# A nanobody against archaeal SRP19

The target was an archaeal signal recognition particle 19 kDa protein (SRP19), part of the machinery that directs new proteins to membranes. The site spanned a helix rich in charged residues, the loop after it and an adjoining strand.

Target sequence: MVVWPSNIDSTKSRSEGRKISLKDSVKSPKPKELIEAAKELGILISVEEKSYPSNWWQEKTRIIVLKSKRKIELLKELASKIKEIRMRKRQ

Starting nanobody: QVQLQESGGGLVQAGGSLRLSCKASGILFSLYFTTWYRQAPGKERELVALIAINGGTWTVDSVKGRFTISRDNVQNTVYLEMNNLKPEDTAVYYCNAIRRGSRRQYWGQGTQVTVSS

Co-folded model of the target and the binder:
Amino acid sequence: MVVWPSNIDSTKSRSEGRKISLKDSVKSPKPKELIEAAKELGILISVEEKSYPSNWWQEKTRIIVLKSKRKIELLKELASKIKEIRMRKRQ
Amino acid sequence: QVQLQESGGGLVQAGGSLRLSCKASGILFSLYFTTWYRQAPGKERELVALIAINGGTWTVDSVKGRFTISRDNVQNTVYLEMNNLKPEDTAVYYCNAIRRGSRRQYWGQGTQVTVSS
């Protein structure tokens, strides 16, 4: 399953690539945060540098994850994990 | 018993080069997602580069074009080639391995890299 940072980004509209609600999203997730989240969830398969087709914000990095459940549920877990990681670093 | 051992660190002048090695026993790197991390004094450990099971690689923007991760499946060793080193690259560098579908991570003891101006 392919995941872009914009898929869970609360600063992006659905037409810009967001796939989950704003409430479930995370603000401006970075590629390295997405990578760490997928590693902690045990689902990271690959990391790729690709052009996103409607990419006026120049998103270049995507991850490939194990599809162990529905795409929307995995996206919510990734966003939630990033929030958790940010909370730990603030302490 | 799984063991990761880093080597190749040392003191180097700015602009210089080093190659770090991570040799594994008890696992085969061909079956693992392998990552180099670094930790400078007083800072959080940060991701530097990774190599996926399929051999795909990624590096963080701050070292892109200067650092290259690679894997030798025959020698069961992962490398980090570091070129054009800068004082801000000074840190302890750690090798990390995780198997697909597992949350268990294996860590090496680290190797010190010191870049003088």
């Amino acid at each position: 399953m392919v995941v872009w940072p914009s898929n869970i980004d609360s600063t992006k509209s659905r037409s810009e690539g967001r796939k989950i609600s704003l409430k479930d999203s995370v603000k401006s997730p970075k590629p390295k945060e997405l990578i760490e989240a997928a590693k902690e969830l045990g689902i990271l398969i690959s990391v790729e540098e690709k052009s996103y087709p409607s990419n006026w914000w120049q998103e270049k990095t995507r991850i490939i994850v194990l599809k162990s459940k529905r795409k929307i549920e995995l996206l919510k877990e990734l966003a939630s994990k990033i929030k958790e990681i940010r909370m730990r670093k603030r302490q | 018993q799984v063991q990761l051992q880093e080597s190749g660190g040392g003191l180097v002048q700015a602009g210089g080069s080093l190659r770090l090695s991570c040799k594994a026993s008890g696992i085969l790197f061909s079956l693992y997602f392998t990552t180099w991390y670094r930790q400078a004094p007083g800072k959080e450990r940060e991701l530097v580069a990774l190599i996926a099971i399929n051999g795909g690689t990624w590096t963080v923007d701050s070292v892109k074009g200067r650092f290259t991760i690679s894997r030798d499946n025959v020698q069961n060793t992962v490398y980090l080639e570091m070129n054009n080193l800068k004082p801000e690259d000074t840190a302890v560098y750690y090798c990390n391995a995780i198997r697909r579908g597992s949350r268990r991570q294996y860590w090496g003891q680290g190797t010190q890299v010191t870049v003088s101006s």

All structures and changes in binding described here were predicted, not measured. Residues are numbered sequentially along each chain, without an antibody numbering scheme. Every substitution was made in the binder, on the best design so far.

## The strand and the helix lysine

The first variant was F33W/S102R. In CDR1, Phe33 lay against target Leu44 and Ile45, while Ser102 in CDR3 grazed target Gly42. Predicted affinity fell sharply, and no reliable bound arrangement emerged. Either larger side chain may have crowded the interface.

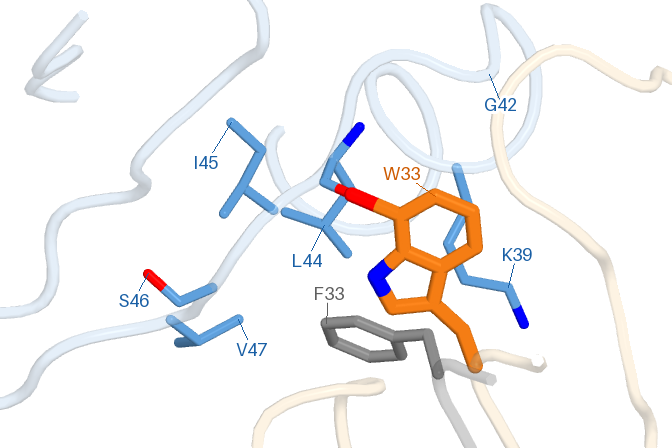
F33W near target Leu44, Ile45 and Ser46, with the old side chain gray, the new one orange and target residues blue. Here and below, any dashes link polar atoms that lie close in one sampled model; some don't hold up in repeat predictions, and the text doesn't count them.

I98D changed a CDR3 isoleucine that only brushed target Lys39. Predicted affinity rose, and Asp98 was carried forward. It formed a salt bridge with Lys39, which apparently outweighed the loss of binder Tyr37's hydrogen bond to that lysine.

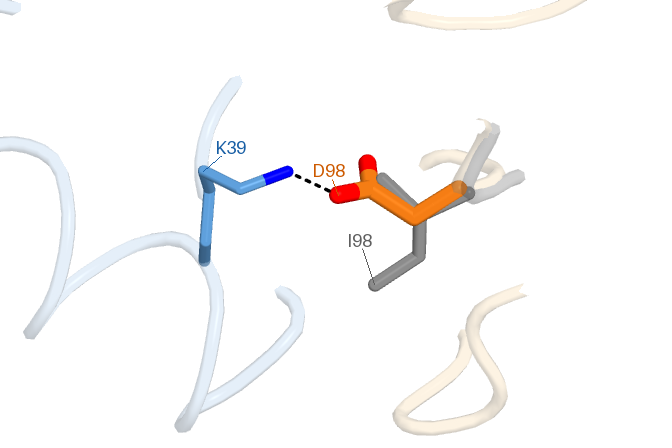
I98D beside target Lys39.

In F33R/A52V, the residues replaced were Phe33, against target Leu44, Ile45 and Ser46, and CDR2's Ala52, against Ser46. The result was a steep fall in predicted affinity, with no dependable model of the complex. A long, charged arginine or a branched valine may have fitted poorly along the strand.

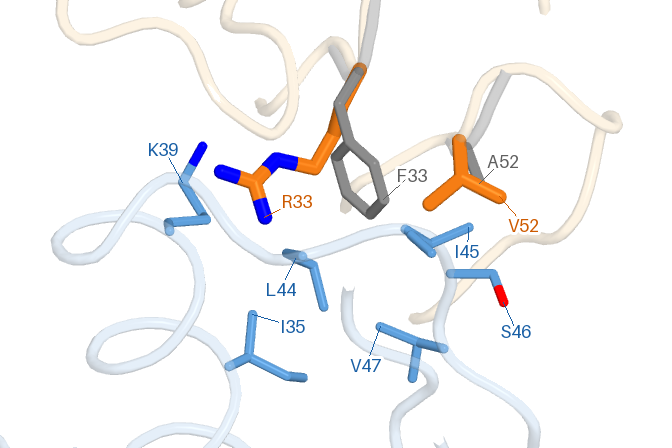
F33R/A52V laid onto the earlier design's pose, near target Leu44 to Val47.

F33W/D98E altered the same strand-facing phenylalanine and the aspartate paired with target Lys39. Predicted affinity fell heavily, and the binder's placement was uncertain. Both variants containing Trp33 had now fared badly, suggesting excess bulk, although tryptophan was never tried alone.

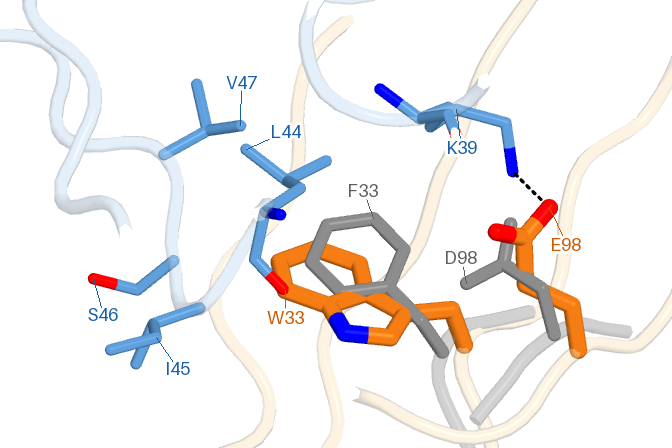
F33W/D98E with target Lys39 and Leu44 to Val47.

## CDR3 along the helix and loop

N96D/S102D put acids in place of Asn96, hydrogen-bonded to target Lys39, and Ser102, at the edge of target Gly42. Predicted affinity fell. Asp96 made a salt bridge with Lys39, but Asp102 found no stable partner and binder Tyr37 lost its hydrogen bond and packing with target Glu36. With Asp98 already serving the lysine, extra negative charge may have offered little.

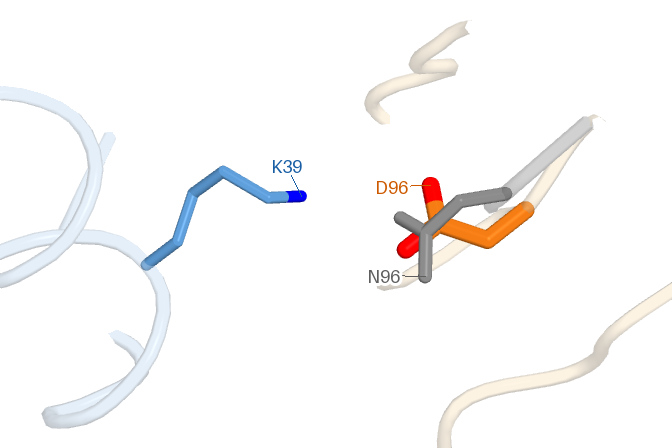
N96D beside target Lys39.

Next came G101N/S102G. Gly101 shared a backbone-to-backbone hydrogen bond with target Gly42, which Ser102 scarcely reached. This variant lowered predicted affinity. Both new residues merely skimmed Gly42, and binder Tyr37 and Asn96 lost their hydrogen bonds to the target helix. Glycine allows unusual backbone angles, so moving it may have reshaped the loop.

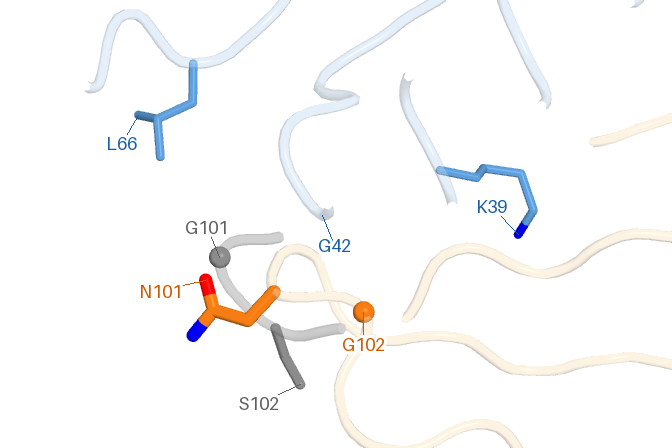
G101N/S102G near target Lys39, Gly42 and Leu66.

N96S/R100K replaced Asn96, a hydrogen-bond partner of target Lys39, and Arg100, which rested on target Ile45. Again predicted affinity fell. Lys100 kept the Ile45 contact, but Ser96, perhaps too short, held no lasting contact, and binder Tyr37 and Leu47 parted from target Glu36.

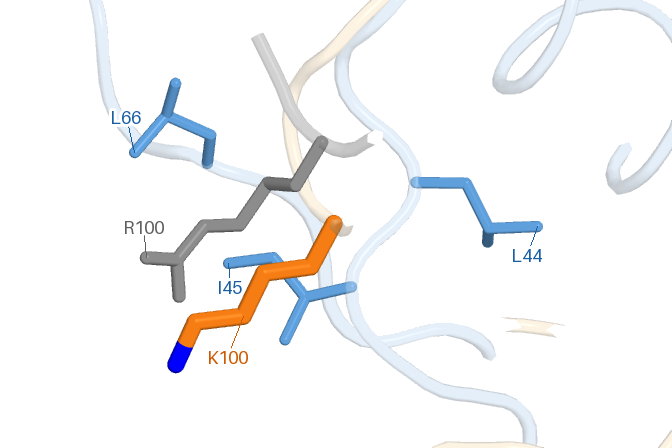
R100K near target Leu44, Ile45 and Leu66.

## CDR2 and the nonpolar surface

W58F changed the CDR2 tryptophan covering target Lys32, Ile35, Val47 and Glu49. Predicted affinity declined. Phe58 kept most of these neighbours and reached target Pro31 and Thr61, but left Glu49, while binder Leu50 lost Ile35 and Val47. The broader ring probably filled the space between helix and strand better.

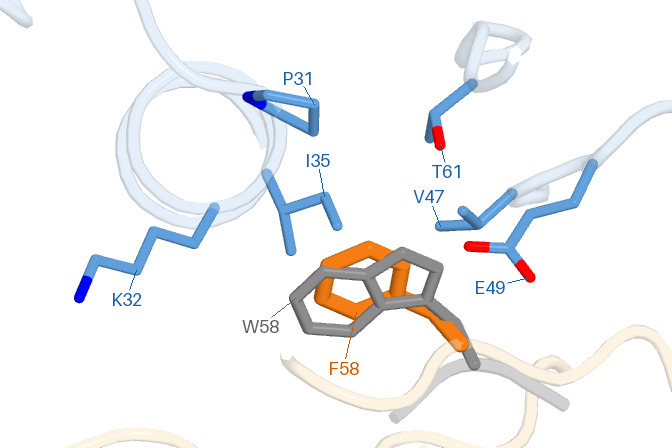
W58F among target Pro31, Lys32, Ile35, Val47, Glu49 and Thr61.

A52F enlarged the alanine that sat against target Ser46. Predicted affinity was about unchanged, and the substitution was not kept. Phe52 added target Val47, but binder Leu50 lost that residue and binder Phe33 lost Ser46, so gains and losses seemingly cancelled.

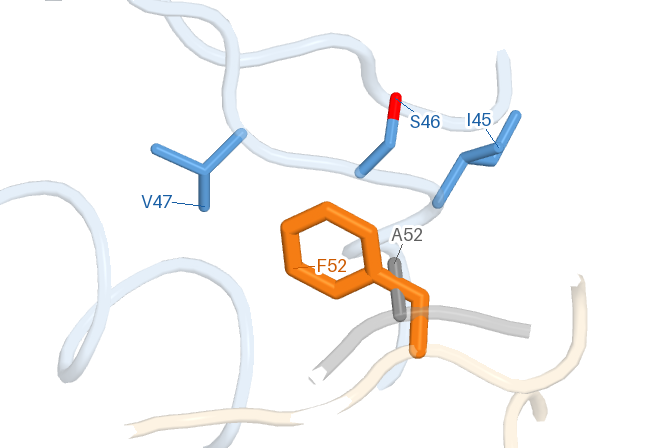
A52F beside target Ile45, Ser46 and Val47.

N54H/R100I combined changes at Asn54, in marginal contact with target Ser46, and Arg100, on target Ile45. Predicted affinity rose, and both were retained. His54 remained peripheral, whereas Ile100 packed against Ile45 and target Leu66. Salt bridges also appeared from binder Glu44 to target Lys89 and from binder Asp61 to target Lys60. Matching a nonpolar side chain to a nonpolar patch was a plausible explanation, though neither substitution was isolated.

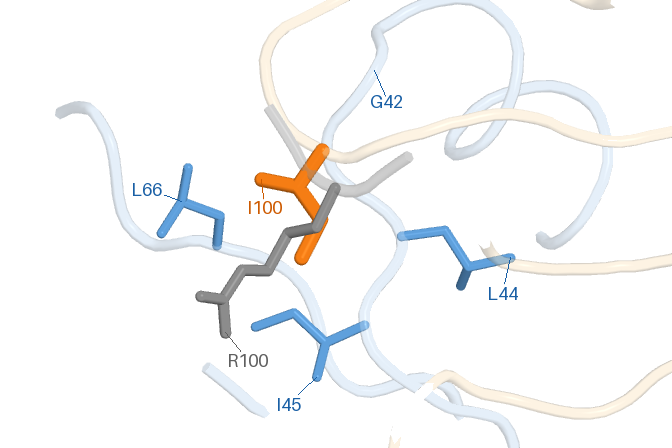
R100I with target Gly42, Leu44, Ile45 and Leu66.

F33N/A52F replaced Phe33, then against target Leu44 and Ile45, and Ala52, against target Ser46. Predicted affinity rose, making this the best design so far. Asn33 hydrogen-bonded to the Leu44 backbone, and Phe52 lay along the strand from Leu44 to Val47. Binder Arg103 also gained a salt bridge with target Glu77. Since A52F alone had been neutral in an earlier design, the smaller residue at 33 may have made room for the ring at 52.

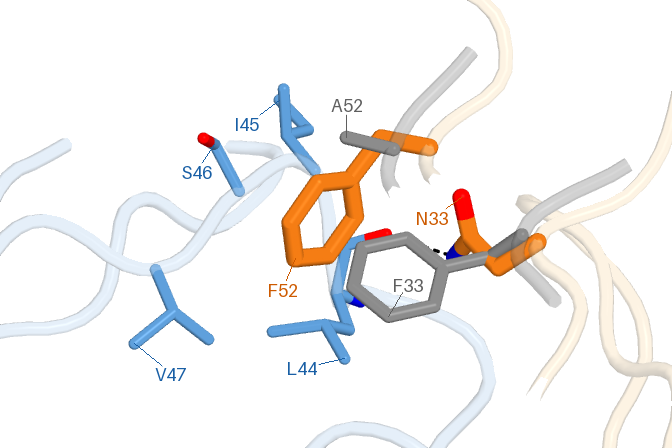
F33N/A52F along target Leu44 to Val47.

F52Y/W58N altered that ring on the strand and Trp58, which contacted target Ile35 and Val47 and now hydrogen-bonded to target Glu49. Predicted affinity fell a long way, and no trustworthy complex was obtained. Losing the tryptophan's broad surface was a likely cause, consistent with W58F, but the tyrosine hydroxyl could have contributed.

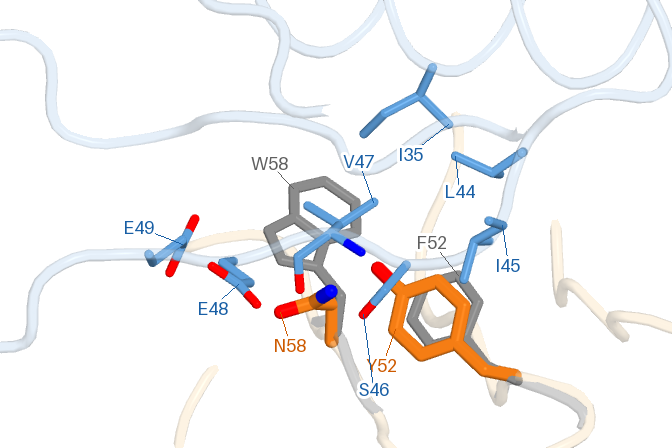
F52Y/W58N laid onto the earlier design's pose, near target Ile35 and Leu44 to Glu49.

## The CDR3 tip and its CDR1 neighbour

G101P/R103Y replaced Gly101, backbone-bonded to target Gly42, and Arg103, which touched target Leu41 and paired with Glu77, close to the like-charged Lys81. Predicted affinity fell. Pro101 only grazed Gly42 and target Leu66, and Tyr103 had no consistent contact. Proline has no backbone NH and restricts the chain, which may explain the missing hydrogen bond.

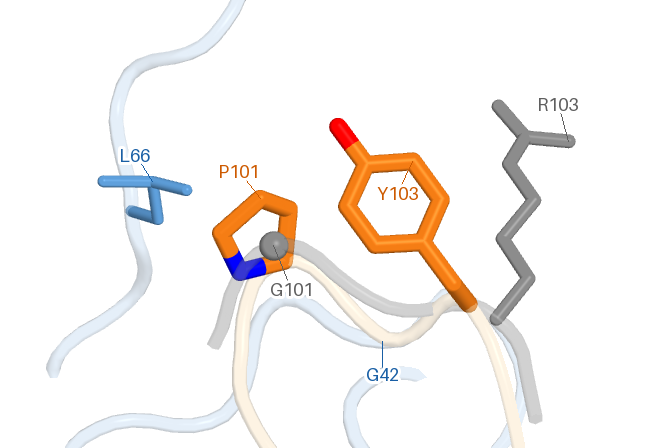
G101P/R103Y with the old binder laid onto the new pose, showing target Gly42 and Leu66.

N33L/I100N exchanged polar and nonpolar character between Asn33, bonded to the backbone of target Leu44, and Ile100, packed against target Ile43, Leu44 and Leu66. A large fall in predicted affinity followed. Leu33 touched target Lys39, and Asn100 took over the bond to Leu44, while binder Thr35 and Tyr37 lost hydrogen bonds to the helix. Relocating the backbone bond apparently could not make up for the lost packing and weakened helix contacts.

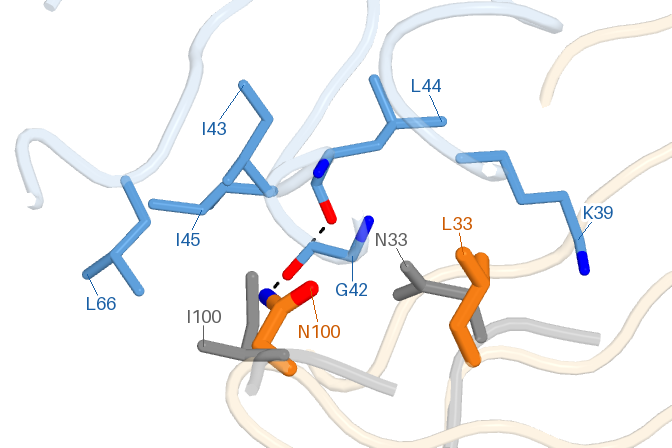
N33L/I100N near target Lys39, Gly42 to Ile45 and Leu66.

N33F/I100H acted on the same backbone-bonding asparagine and packed isoleucine. Here too, predicted affinity fell sharply. Phe33 touched target Leu44 without a hydrogen bond, His100 reached target Ile43 and Ile45 but not Leu66, and binder Arg103 lost its salt bridge. Phenylalanine had been tolerated at 33 alongside Ala52, so crowding with Phe52 was possible, as was a poor fit for histidine.

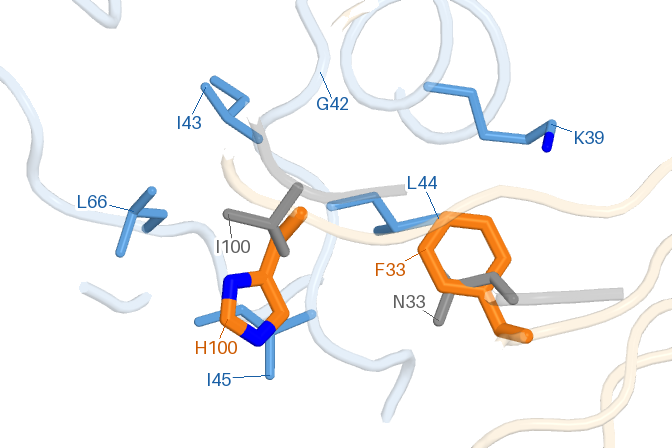
N33F/I100H near target Lys39, Gly42 to Ile45 and Leu66.

R103K exchanged the arginine contacting target Leu41 and Glu77 for another positive residue. Predicted affinity held about level, and arginine stayed. Lys103 retained Leu41 but neither paired with Glu77 nor lay close to target Lys81. Lost attraction may have been balanced by relieved repulsion.

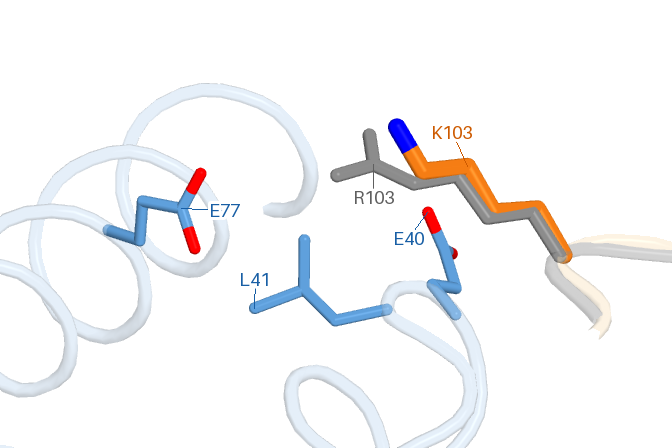
R103K beside target Glu40, Leu41 and Glu77.

N33Q/G101D changed Asn33 and Gly101, bonded to the backbones of target Leu44 and Gly42 respectively. Predicted affinity fell steeply. Both bonds survived, so they did not explain the result. Elsewhere, binder Asp98 and Gln105 lost packing against target Lys39, and binder Arg103 lost its salt bridge, hinting that the larger residues displaced CDR3.

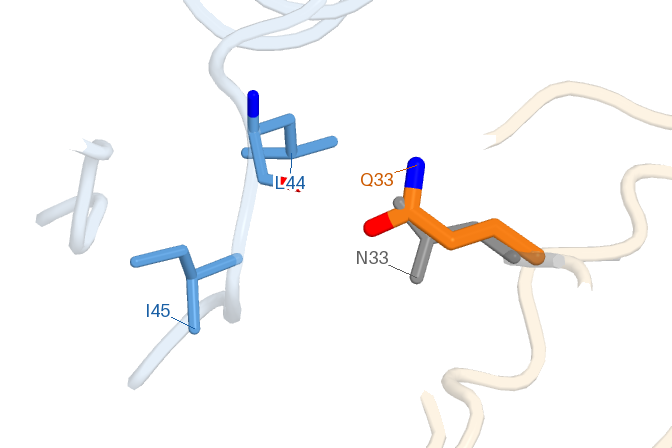
N33Q beside target Leu44 and Ile45.

## Around the helix lysine

F52M/D98Q replaced the ring spanning target Leu44 to Val47 and the aspartate salt-bridged to target Lys39. Predicted affinity stayed much the same, and neither change was adopted. Met52 covered only Ser46 and Val47, while Gln98 packed against Lys39 and hydrogen-bonded to both its side chain and backbone. Neutral hydrogen bonds could apparently stand in for the salt bridge, at least in this combination.

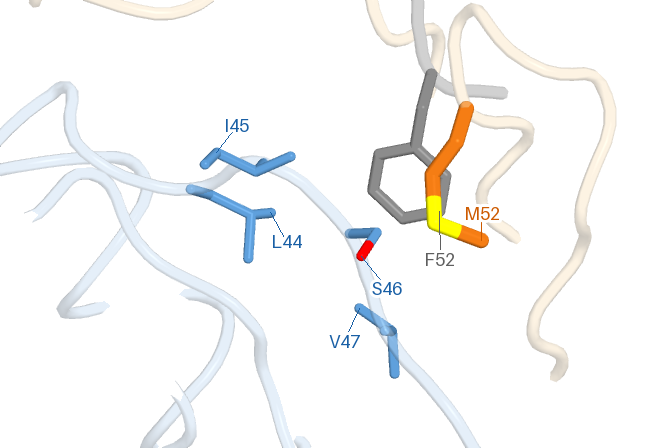
F52M along target Leu44 to Val47.

Q105F changed a CDR3 glutamine lying against target Lys39. Predicted affinity fell. Phe105 contacted Lys39 and target Glu40, but binder Asp98 lost its packing against the lysine, binder Ile100 left target Ile43, and binder Glu44 lost its salt bridge. A bulky nonpolar ring probably suited this charged surface poorly.

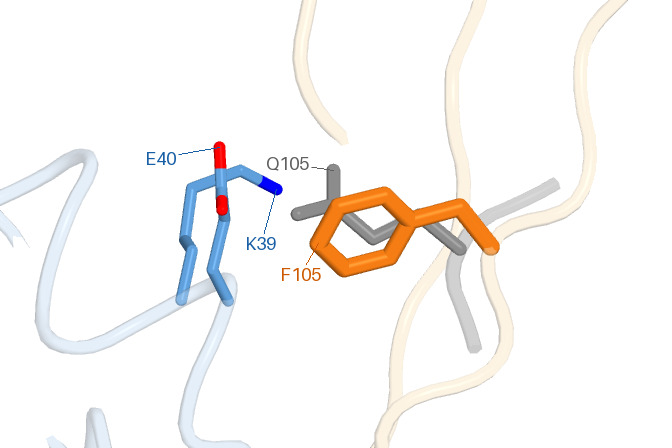
Q105F beside target Lys39 and Glu40.

## What this target wants from a binder

The best design overall carried F33N/A52F/N54H/I98D/R100I, and its predicted affinity was far above that of the starting nanobody, with a confidently modelled interface.

Final nanobody: QVQLQESGGGLVQAGGSLRLSCKASGILFSLYNTTWYRQAPGKERELVALIFIHGGTWTVDSVKGRFTISRDNVQNTVYLEMNNLKPEDTAVYYCNADRIGSRRQYWGQGTQVTVSS

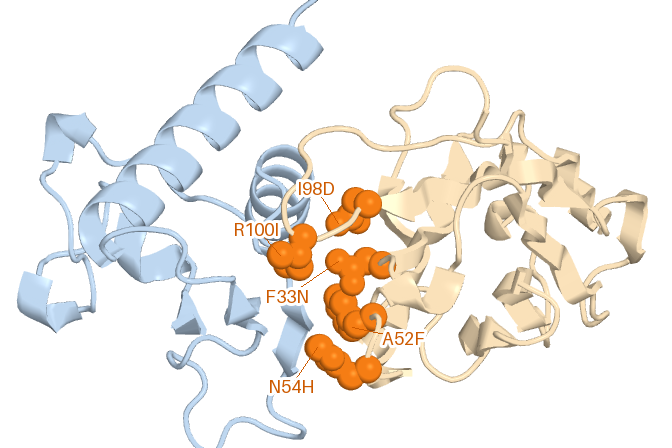
The whole final complex, with the target pale blue, the binder pale orange and side chains that differ from the start as orange spheres.

On the helix, the predictions favored polar partners around target Lys39: binder Thr35, Asn96 and Asp98, with Gln105 alongside. Glutamine was tolerated at 98 when paired with Met52. Binder Tyr37 bonded to target Glu36, a contact lost in several variants with lower predicted affinity.

Along the strand and loop, they favored nonpolar cover combined with backbone hydrogen bonds. Binder Trp58 covered target Ile35 and Val47, Phe52 lay along the strand, and Ile100 met target Ile43, Leu44 and Leu66. A compact asparagine at 33 and a glycine at 101 bonded to the backbones of target Leu44 and Gly42. At the rim, arginine and lysine served about equally at 103.

The predictions argued against shrinking Trp58 or placing phenylalanine at 105. Less certainly, because these changes came in pairs, they disfavored enlarging Asn33, replacing Asn96 or Gly101, and exchanging Ile100 for a polar residue. A new contact was worth little when the surrounding ones were lost to make it.